The target is a toxin, possibly a single domain of it: MELCVNSYRLTKQAESEILDIFIYGVEQFGLRQAHFYKNEMKSCFQLLGDNPRMGRLAPAIGEGVRRHEHGSHIILYEIDGAGVLILTVVHGRSIRRLKL

The starting antibody Fv, numbered sequentially along each chain: VH: QVQLVESGGGVVRPGRSLRLSCAASGFAFFLTSMNWVRQAPGKGLEWVAYIIVFDGSTYYRDSVKGRFTISRDDSKNTLYLQMNSLRTEDTAVYYCARINVGLDPGGEVISKTDVWGLGTTVTVSS VL: DIVMTQSPLSLSVTPGEPASISCRSSQSLVSSKGNNFLDWYLQKPGHSPQLLIYLASKRASGVPDRFSGSGSGTEYTLKISRVEAEDVGVYYCMQNLVHPDTFGQGTKLEIK

Predicted structure:
């Protein structure tokens, strides 16, 4: 049996943002709904990890940066020698001013 | 009070196994990511393993990958390090440490490894 | 892996005088949002490490204001404005932007 954990990695920046999203979800919608959104986002990261080029290139944000939308958030990531690295997770309105 | 207490260290021969435990108290363990960091006698600090609170993802230094397993039990507020196929170079004091991550109210990043245990000693010798 | 290089590796300071420790990384520690993921730790003799500075410049709770951190990119500095006897120990920088987290070699600070 192959133990396949995750096909993606998180930066500390992304990890911090994701936890903040979870805590916000608990405050606004309750624990059950926050876990549901967290699990959907985890599945989305796994999908990106399994299909690294599915996100659109976003050169205006940064060289080699790709973007993928999930709910009200945009996932920014890159592909390196170890696979998919999730750089940051931002609210959709914030992406318009973002430069990496 | 916020506290981390390691246990499970000992003296073992090469090739054997040990399981370290780290009991956490005084904070919301299920909201924190956790590390193991080691220090060989007379040497500097060396990161060993990390488990992310969000998704349970684990990361290891290359020299322990495939031999060590970090895990957590949120119902017991306990972090574990299962150490298999131990080698003499694994001899060290092992610390657990929490990483407090998130954003402050102003949206600024928080990432600080602010609480460390007292350490538990692992000696691997023939 | 990101290599962290500290200098000096040993420092002997007269009480009341300043001290400065440098840390250089083999690649940038700046995140996509401009944060510098560089920590400083002090390990006093016989004790576990304690956090002094996180995110290059932020003091941890309970750390005296004589400790300050600065730098960006690949170059970082820890300064102690007036060294006290309790500051003796080994100082480590550490990057935690991407795994594996890596430490500098340590700088031993002693009192003259």
């Amino acid at each position: 049996m192959e133990l396949c954990v995750n096909s993606y990695r998180l930066t500390k920046q992304a990890e911090s943002e994701i936890l903040d999203i979870f805590i916000y979800g608990v405050e606004q919608f309750g624990l059950r709904q926050a876990h549901f959104y967290k699990n959907e986002m985890k599945s989305c990261f796994q999908l990106l990890g399994d299909n690294p080029r599915m996100g659109r290139l976003a050169p205006a944000i940064g060289e080699g940066v790709r973007r993928h939308e999930h709910g009200s958030h945009i996932i920014l990531y890159e592909i390196d020698g170890a696979g998919v690295l999730i750089l940051t997770v931002v609210h959709g309105r914030s992406i318009r001013r973002l430069k990496l | 009070q916020v506290q981390l207490v390691e246990s499970g260290g000992g003296v073992v021969r090469p090739g054997r196994s040990l399981r370290l435990s780290c009991a956490a108290s005084g904070f919301a363990f299920f909201l924190t990511s956790m590390n193991w960091v080691r220090q060989a006698p007379g040497k500097g600090l060396e990161w060993v393993a990390y488990i992310i609170v969000f998704d349970g993802s684990t990361y290891y230094r290359d020299s322990v990958k495939g031999r060590f397993t970090i895990s957590r039990d949120d119902s017991k507020n306990t972090l574990y390090l299962q150490m298999n196929s131990l080698r003499t170079e694994d001899t060290a004091v092992y610390y657990c440490a929490r990483i407090n991550v998130g954003l402050d109210p102003g949206g600024e990043v928080i990432s600080k490894t602010d609480v460390w245990g007292l350490g538990t000693t692992v000696t691997v010798s023939s | 892996d990101i290599v962290m290089t500290q200098s000096p590796l040993s420092l002997s300071v007269t009480p009341g005088e300043p001290a400065s420790i440098s840390c250089r990384s083999s690649q940038s520690l700046v995140s996509s949002k401009g944060n510098n993921f560089l920590d400083w730790y002090l390990q006093k003799p016989g004790h576990s490490p304690q956090l002094l500075i996180y995110l290059a410049s932020k003091r941890a709770s309970g750390v005296p204001d004589r400790f300050s951190g600065s730098g960006s990119g690949t170059e970082y500095t820890l300064k102690i404005s007036r060294v006290e006897a309790e500051d003796v120990g080994v100082y480590y920088c550490m990057q935690n932007l991407v795994h594996p987290d890596t430490f500098g070699q340590g700088t031993k600070l002693e009192i003259k």

All structures and binding effects here are computed, so however plausible they look, none has been measured.

## Mutant 1: heavy-chain D55N

Heavy-chain Asp55, in CDR-H2, hydrogen-bonds to target Tyr8 and rests against target Lys42. D55N keeps its shape but removes its charge.

This is predicted to impair binding severely, and the starting design stays. The mutant cannot be placed reliably on the toxin, so there are no new contacts to read. The negative charge probably matters, given the lysine beside it.

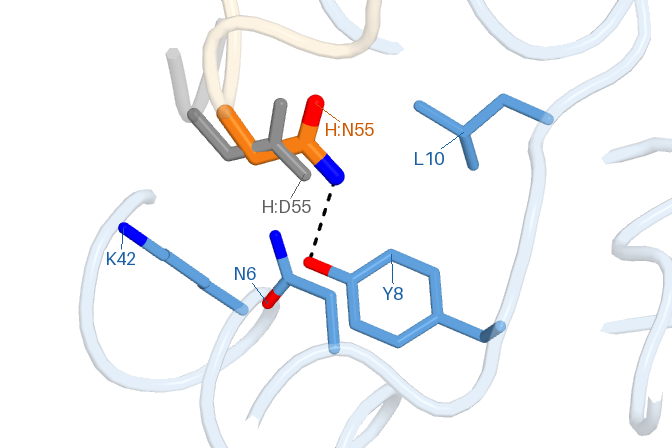
Heavy-chain D55N, with the old side chain in gray, the new one in orange, and target Asn6, Tyr8, Leu10 and Lys42 in blue. These views use one predicted model apiece and draw its polar contacts as dashes; the text goes by what most predictions agree on, which may be fewer bonds.

## Mutant 2: light-chain F37H

F37H puts a smaller, more polar ring in CDR-L1, where light-chain Phe37 lies against target Lys12 and Gln13.

Predicted binding is impaired, so Phe37 stays. Histidine makes no lasting target contact, and light-chain Ser31 lets go of target Gln13. Heavy-chain Ile110 also loses its backbone hydrogen bond to target Ser16, although heavy-chain Val109 now touches that serine. The phenyl ring seems to support the contacts around it.

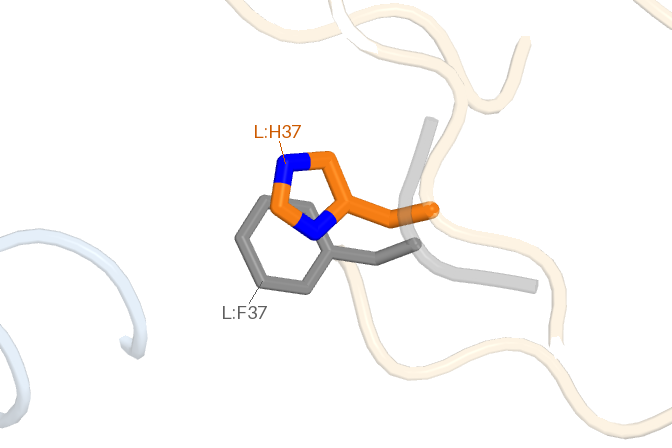
Light-chain F37H, with the old binder overlaid on the new pose and no target residue near enough to draw.

## Mutant 3: heavy-chain V101Q

In CDR-H3, heavy-chain Val101 touches target Glu15, Ser16 and Leu19. V101Q replaces it with a longer, polar side chain.

The substitution is predicted to improve binding greatly, making this the best design so far. Gln101 hydrogen-bonds to target Glu15 and still touches Ser16. Elsewhere, heavy-chain Leu31 meets target Leu19, and heavy-chain Asp55 adds a hydrogen bond to target Asn6. The likely benefit is that the amide offers the glutamate a hydrogen-bond donor, which valine's side chain lacks.

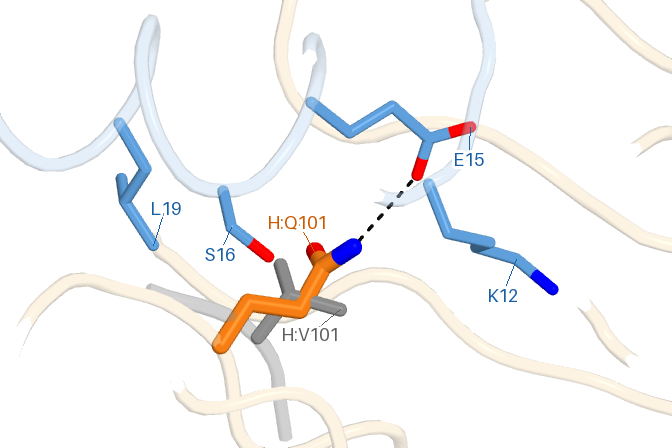
Heavy-chain V101Q beside target Lys12, Glu15, Ser16 and Leu19.

## Mutant 4: heavy-chain D55Q

Heavy-chain Asp55 now hydrogen-bonds to both target Asn6 and Tyr8 while touching Lys42. D55Q makes it neutral and one carbon longer.

The prediction is a large impairment of binding, with no dependable bound pose, and Asp55 is kept. Extra reach does not appear to make up for the missing carboxylate.

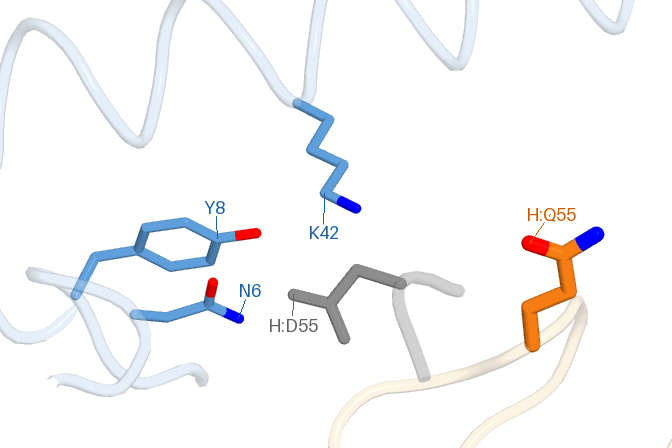
Heavy-chain D55Q overlaid on the earlier design's pose, with target Asn6, Tyr8 and Lys42.

## Mutant 5: heavy-chain F54T

Heavy-chain Phe54, in CDR-H2, sits among target Ile18, Lys38, Lys42 and Phe45. F54T trades its ring for a small, branched side chain with a hydroxyl.

Binding is predicted to be sharply impaired, so the substitution is dropped. No trustworthy complex emerges. Threonine is presumably too small and polar to fill a site lined by hydrophobic residues and the aliphatic stems of two lysines.

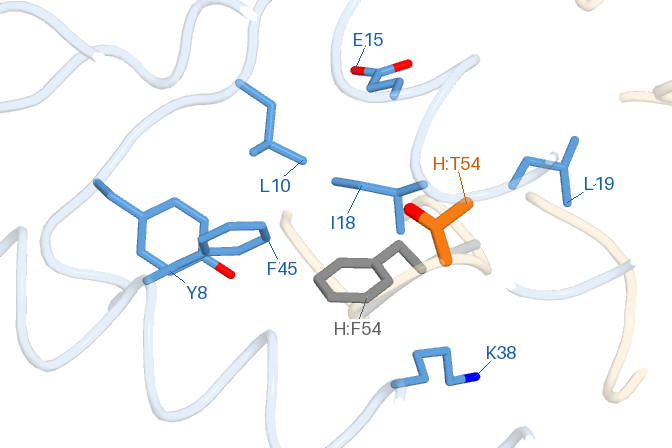
Heavy-chain F54T among target residues including Leu10, Ile18, Lys38 and Phe45.

## Mutant 6: heavy-chain D55N

D55N is now made in the design carrying heavy-chain Gln101, where heavy-chain Asp55 contacts target Asn6, Tyr8 and Lys42.

Again it is predicted to impair binding severely, leaving the pose uncertain, and it is not kept. The gain in CDR-H3 does not compensate. Since asparagine nearly matches aspartate in size, the likely cause is the loss of charge or of a hydrogen-bond acceptor.

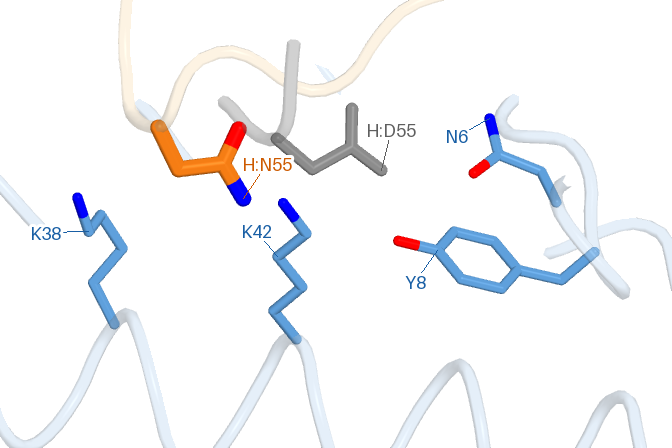
Heavy-chain D55N with target Asn6, Tyr8, Lys38 and Lys42.

## Mutant 7: light-chain N35P

Light-chain Asn35, in CDR-L1, hydrogen-bonds to target Gln13. N35P introduces a rigid ring with no polar side-chain group.

Predicted binding is essentially unchanged, and the best design so far keeps Asn35. Proline only grazes the glutamine. The lost hydrogen bond may be worth little because light-chain Ser31 offers the same target residue another partner.

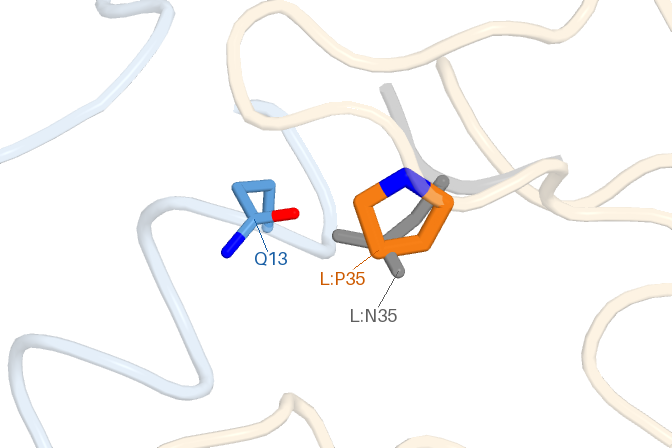
Light-chain N35P next to target Gln13.

## Mutant 8: heavy-chain F54E

F54E places a carboxylate where heavy-chain Phe54 meets target Ile18, Phe45, Lys38 and Lys42.

A large impairment of binding is predicted, so Phe54 remains. The mutant has no reliable pose. Although two lysines are nearby, this result and F54T together suggest that the site needs nonpolar bulk, and that burying a charge there costs more than a salt bridge could repay.

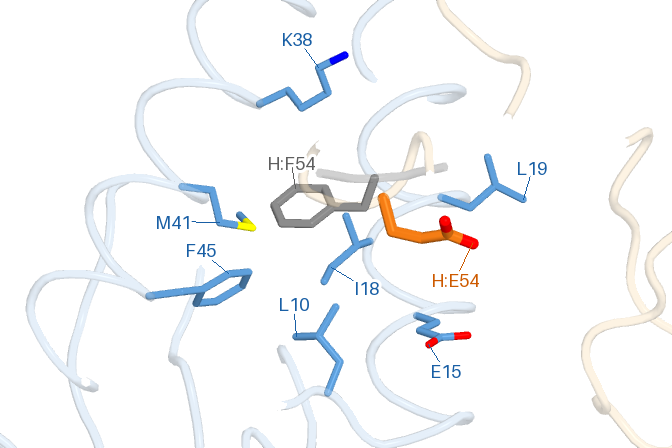
Heavy-chain F54E among target residues including Ile18, Lys38, Met41 and Phe45.

## Mutant 9: heavy-chain L103W

Heavy-chain Leu103, in CDR-H3, leans on target Asp20. L103W enlarges it to an indole.

This is predicted to impair binding heavily and is set aside. With no credible bound arrangement, the contacts cannot explain why. One possibility is that the rigid double ring does not fit between the loop and the target helix.

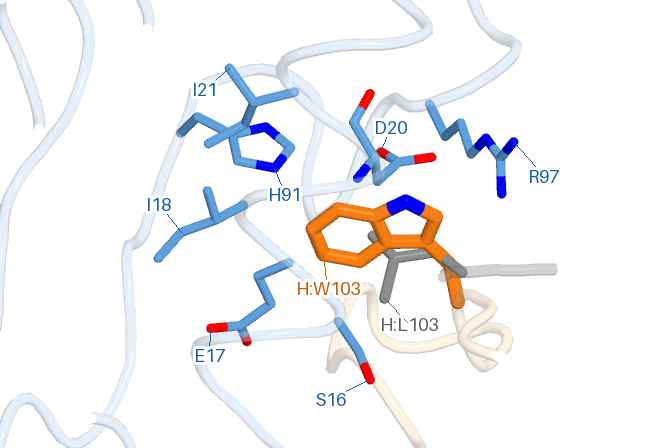
Heavy-chain L103W overlaid on the earlier design's pose, near target residues including Glu17, Asp20, Ile21 and His91.

## Mutant 10: heavy-chain Q101F

Heavy-chain Gln101 hydrogen-bonds to target Glu15 and touches Ser16. Q101F exchanges its amide for an aromatic ring.

Modelled binding is strongly impaired, and Gln101 stays. Phenylalanine contacts target Lys12, Glu15 and Ser16 but cannot make the hydrogen bond, and heavy-chain Val109 loses touch with target Gln13. As with valine, covering the glutamate without giving it a polar partner looks unfavorable.

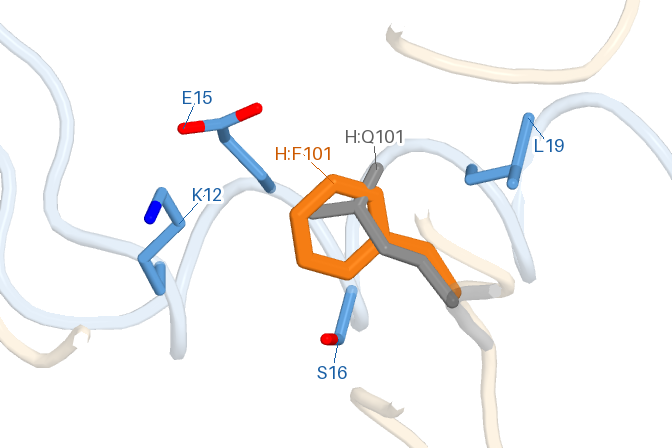
Heavy-chain Q101F beside target Lys12, Glu15, Ser16 and Leu19.

## Mutant 11: light-chain S32I

Light-chain Ser32, in CDR-L1, only brushes target Leu87 and Thr88. S32I makes it larger and nonpolar.

The substitution is predicted to improve binding and joins the best design so far. Ile32 nestles against target Ile61, Val65, Leu76, Leu87 and Thr88. Burying this mostly hydrophobic patch, which serine hardly reaches, probably outweighs a lost contact between heavy-chain Val109 and target Gln13.

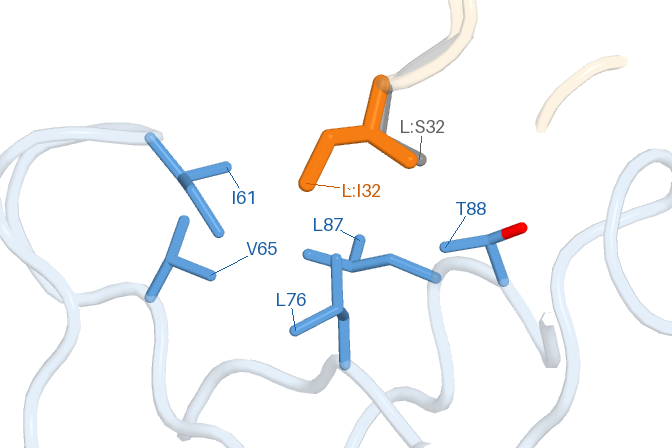
Light-chain S32I with target Ile61, Val65, Leu76, Leu87 and Thr88.

## Mutant 12: heavy-chain S111N

Heavy-chain Ser111, in CDR-H3, makes glancing contact with target Lys12 and Ser16. S111N swaps its hydroxyl for an amide.

No appreciable change in binding is predicted, so serine is retained. Asparagine skims the same two residues, suggesting that neither small, neutral side chain contributes much directly.

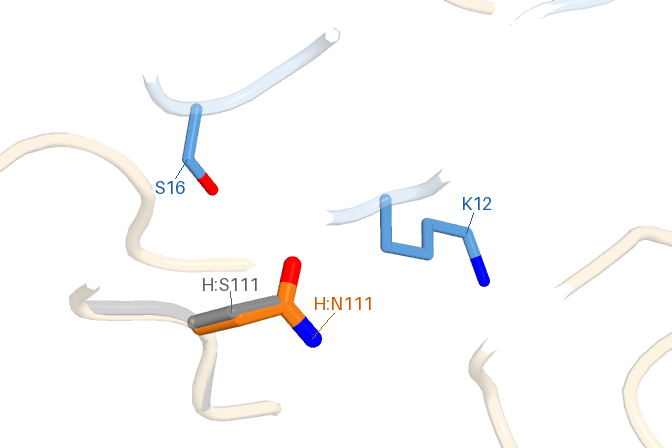
Heavy-chain S111N near target Lys12 and Ser16.

## Mutant 13: heavy-chain L31M

In the best design so far, heavy-chain Leu31 of CDR-H1 rests on target Phe22. L31M gives it an unbranched, more flexible side chain.

Predicted binding holds about level, and Leu31 stays. Methionine lies against target Ile23 instead, apparently trading one hydrophobic contact for another of similar value.

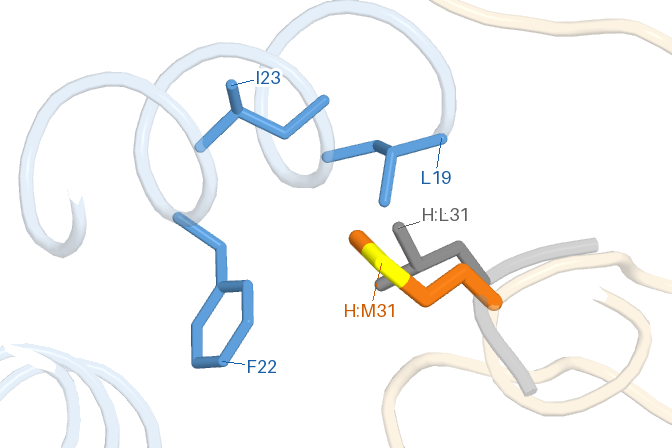
Heavy-chain L31M alongside target Leu19, Phe22 and Ile23.

## Mutant 14: light-chain P100R

Light-chain Pro100, in CDR-L3, has no persistent contact with the toxin. P100R frees the backbone and adds a positive charge.

Binding is predicted to improve, and this becomes the best design so far. The contacts do not explain it: arginine makes no lasting target contact either, and light-chain His99 loses a hydrogen bond to target Glu15. An indirect effect on loop shape or electrostatics is possible.

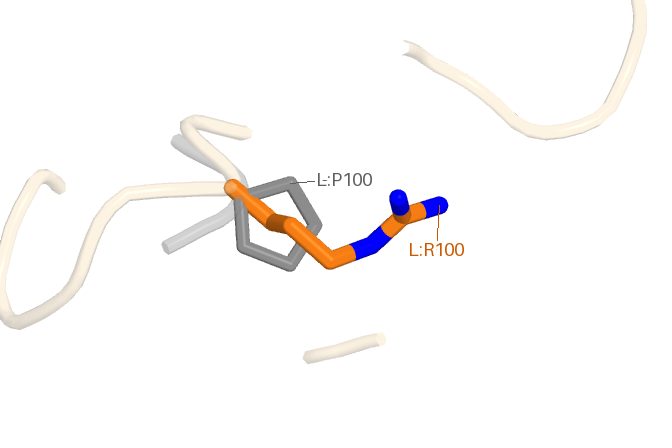
Light-chain P100R, with no target residue near enough to draw.

## Mutant 15: heavy-chain I52T

Heavy-chain Ile52, in CDR-H2, sits against target Leu10 and Glu15. I52T keeps the branching but shortens the side chain and adds a hydroxyl.

The predicted effect on binding is neutral, so Ile52 is kept. Threonine hydrogen-bonds to target Glu15, while heavy-chain Phe54 gains contact with target Tyr8 and light-chain Val98 with target Thr11. These gains seem to balance the lost packing.

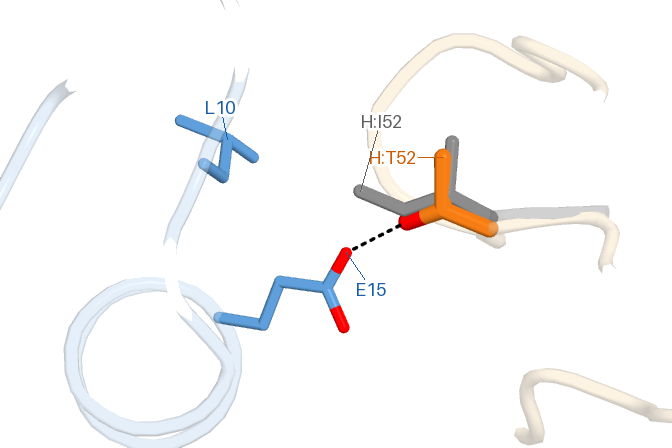
Heavy-chain I52T with target Leu10 and Glu15.

## Mutant 16: heavy-chain S111K

S111K puts a long, positive side chain in place of heavy-chain Ser111, which lightly touches target Lys12 and Ser16.

It is predicted to impair binding and is not carried forward. The new lysine presses against target Lys12, and heavy-chain Gln101 shifts its hydrogen bond from target Glu15 to Ser16. Light-chain His99 gains packing and a hydrogen bond to the backbone of target Leu10. Since asparagine is tolerated here, the likely costs are the adjacent like charges and the lost bond to the glutamate.

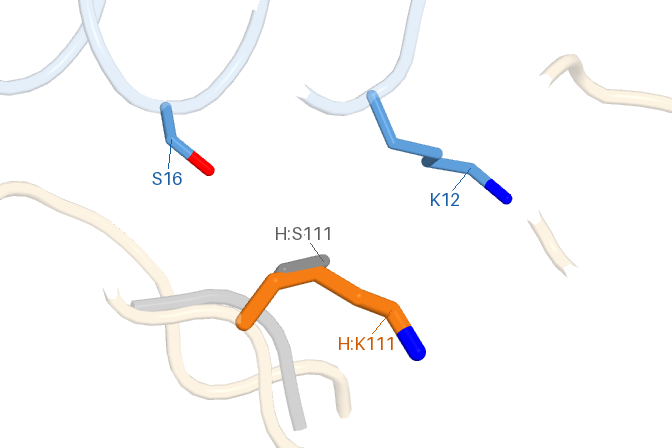
Heavy-chain S111K near target Lys12 and Ser16.

## Mutant 17: heavy-chain Q101K

Q101K substitutes a positive residue for heavy-chain Gln101, which hydrogen-bonds to target Glu15 and touches Ser16.

The prediction is impaired binding, so glutamine stays. Lysine contacts both residues and even forms a salt bridge with the glutamate. That may not repay the cost of stripping water from its charge, especially near target Lys12. Still, the predicted penalty is smaller than for phenylalanine, consistent with a preference for a hydrogen-bond donor.

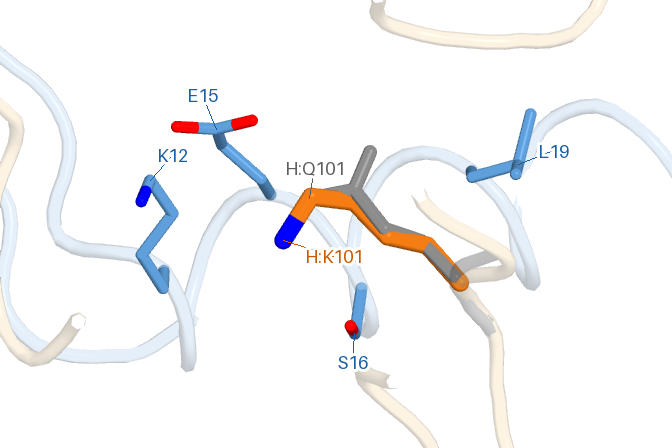
Heavy-chain Q101K beside target Lys12, Glu15, Ser16 and Leu19.

## The resulting design

The best design overall carries heavy-chain V101Q with light-chain S32I and P100R, and is predicted to bind far better than the start.

Its sequence: VH: QVQLVESGGGVVRPGRSLRLSCAASGFAFFLTSMNWVRQAPGKGLEWVAYIIVFDGSTYYRDSVKGRFTISRDDSKNTLYLQMNSLRTEDTAVYYCARINQGLDPGGEVISKTDVWGLGTTVTVSS VL: DIVMTQSPLSLSVTPGEPASISCRSSQSLVSIKGNNFLDWYLQKPGHSPQLLIYLASKRASGVPDRFSGSGSGTEYTLKISRVEAEDVGVYYCMQNLVHRDTFGQGTKLEIK

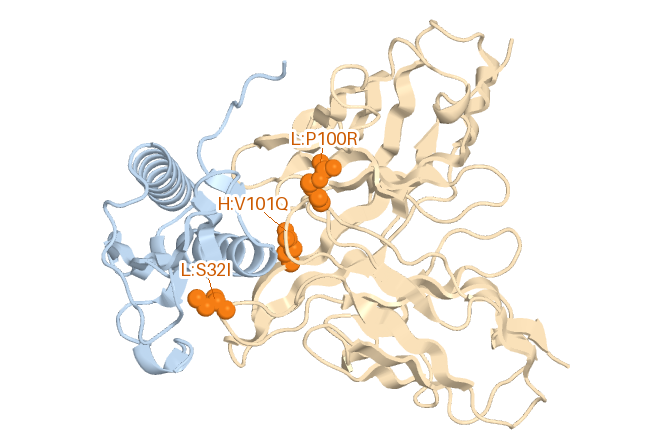
The whole final complex, with the target in pale blue, the binder in pale orange, and the side chains that differ from the start as orange spheres.

In the heavy chain, the predictions favor a large hydrophobic ring at position 54, against target Ile18 and Phe45, and aspartate at 55, beside target Tyr8 and Lys42. At heavy-chain 101, they favor glutamine as a neutral hydrogen-bond donor to target Glu15. Heavy-chain 103 does much better with leucine than with tryptophan.

In the light chain, they favor isoleucine at 32 to cover the hydrophobic patch around target Leu76 and Leu87, and phenylalanine at 37 against target Lys12 and Gln13. Arginine is preferred to proline at light-chain 100, for unclear reasons. Light-chain Asp101 and Lys33 form modelled salt bridges with target Lys12 and Glu17 respectively, though neither is tested by substitution. Heavy-chain 31 and 52 and light-chain 35 each tolerate the one alternative tried.

The predictions argue against neutralizing heavy-chain Asp55, making either heavy-chain Phe54 or light-chain Phe37 smaller and more polar, putting a nonpolar side chain at heavy-chain 101, or placing lysine at heavy-chain 101 or 111, close to target Lys12.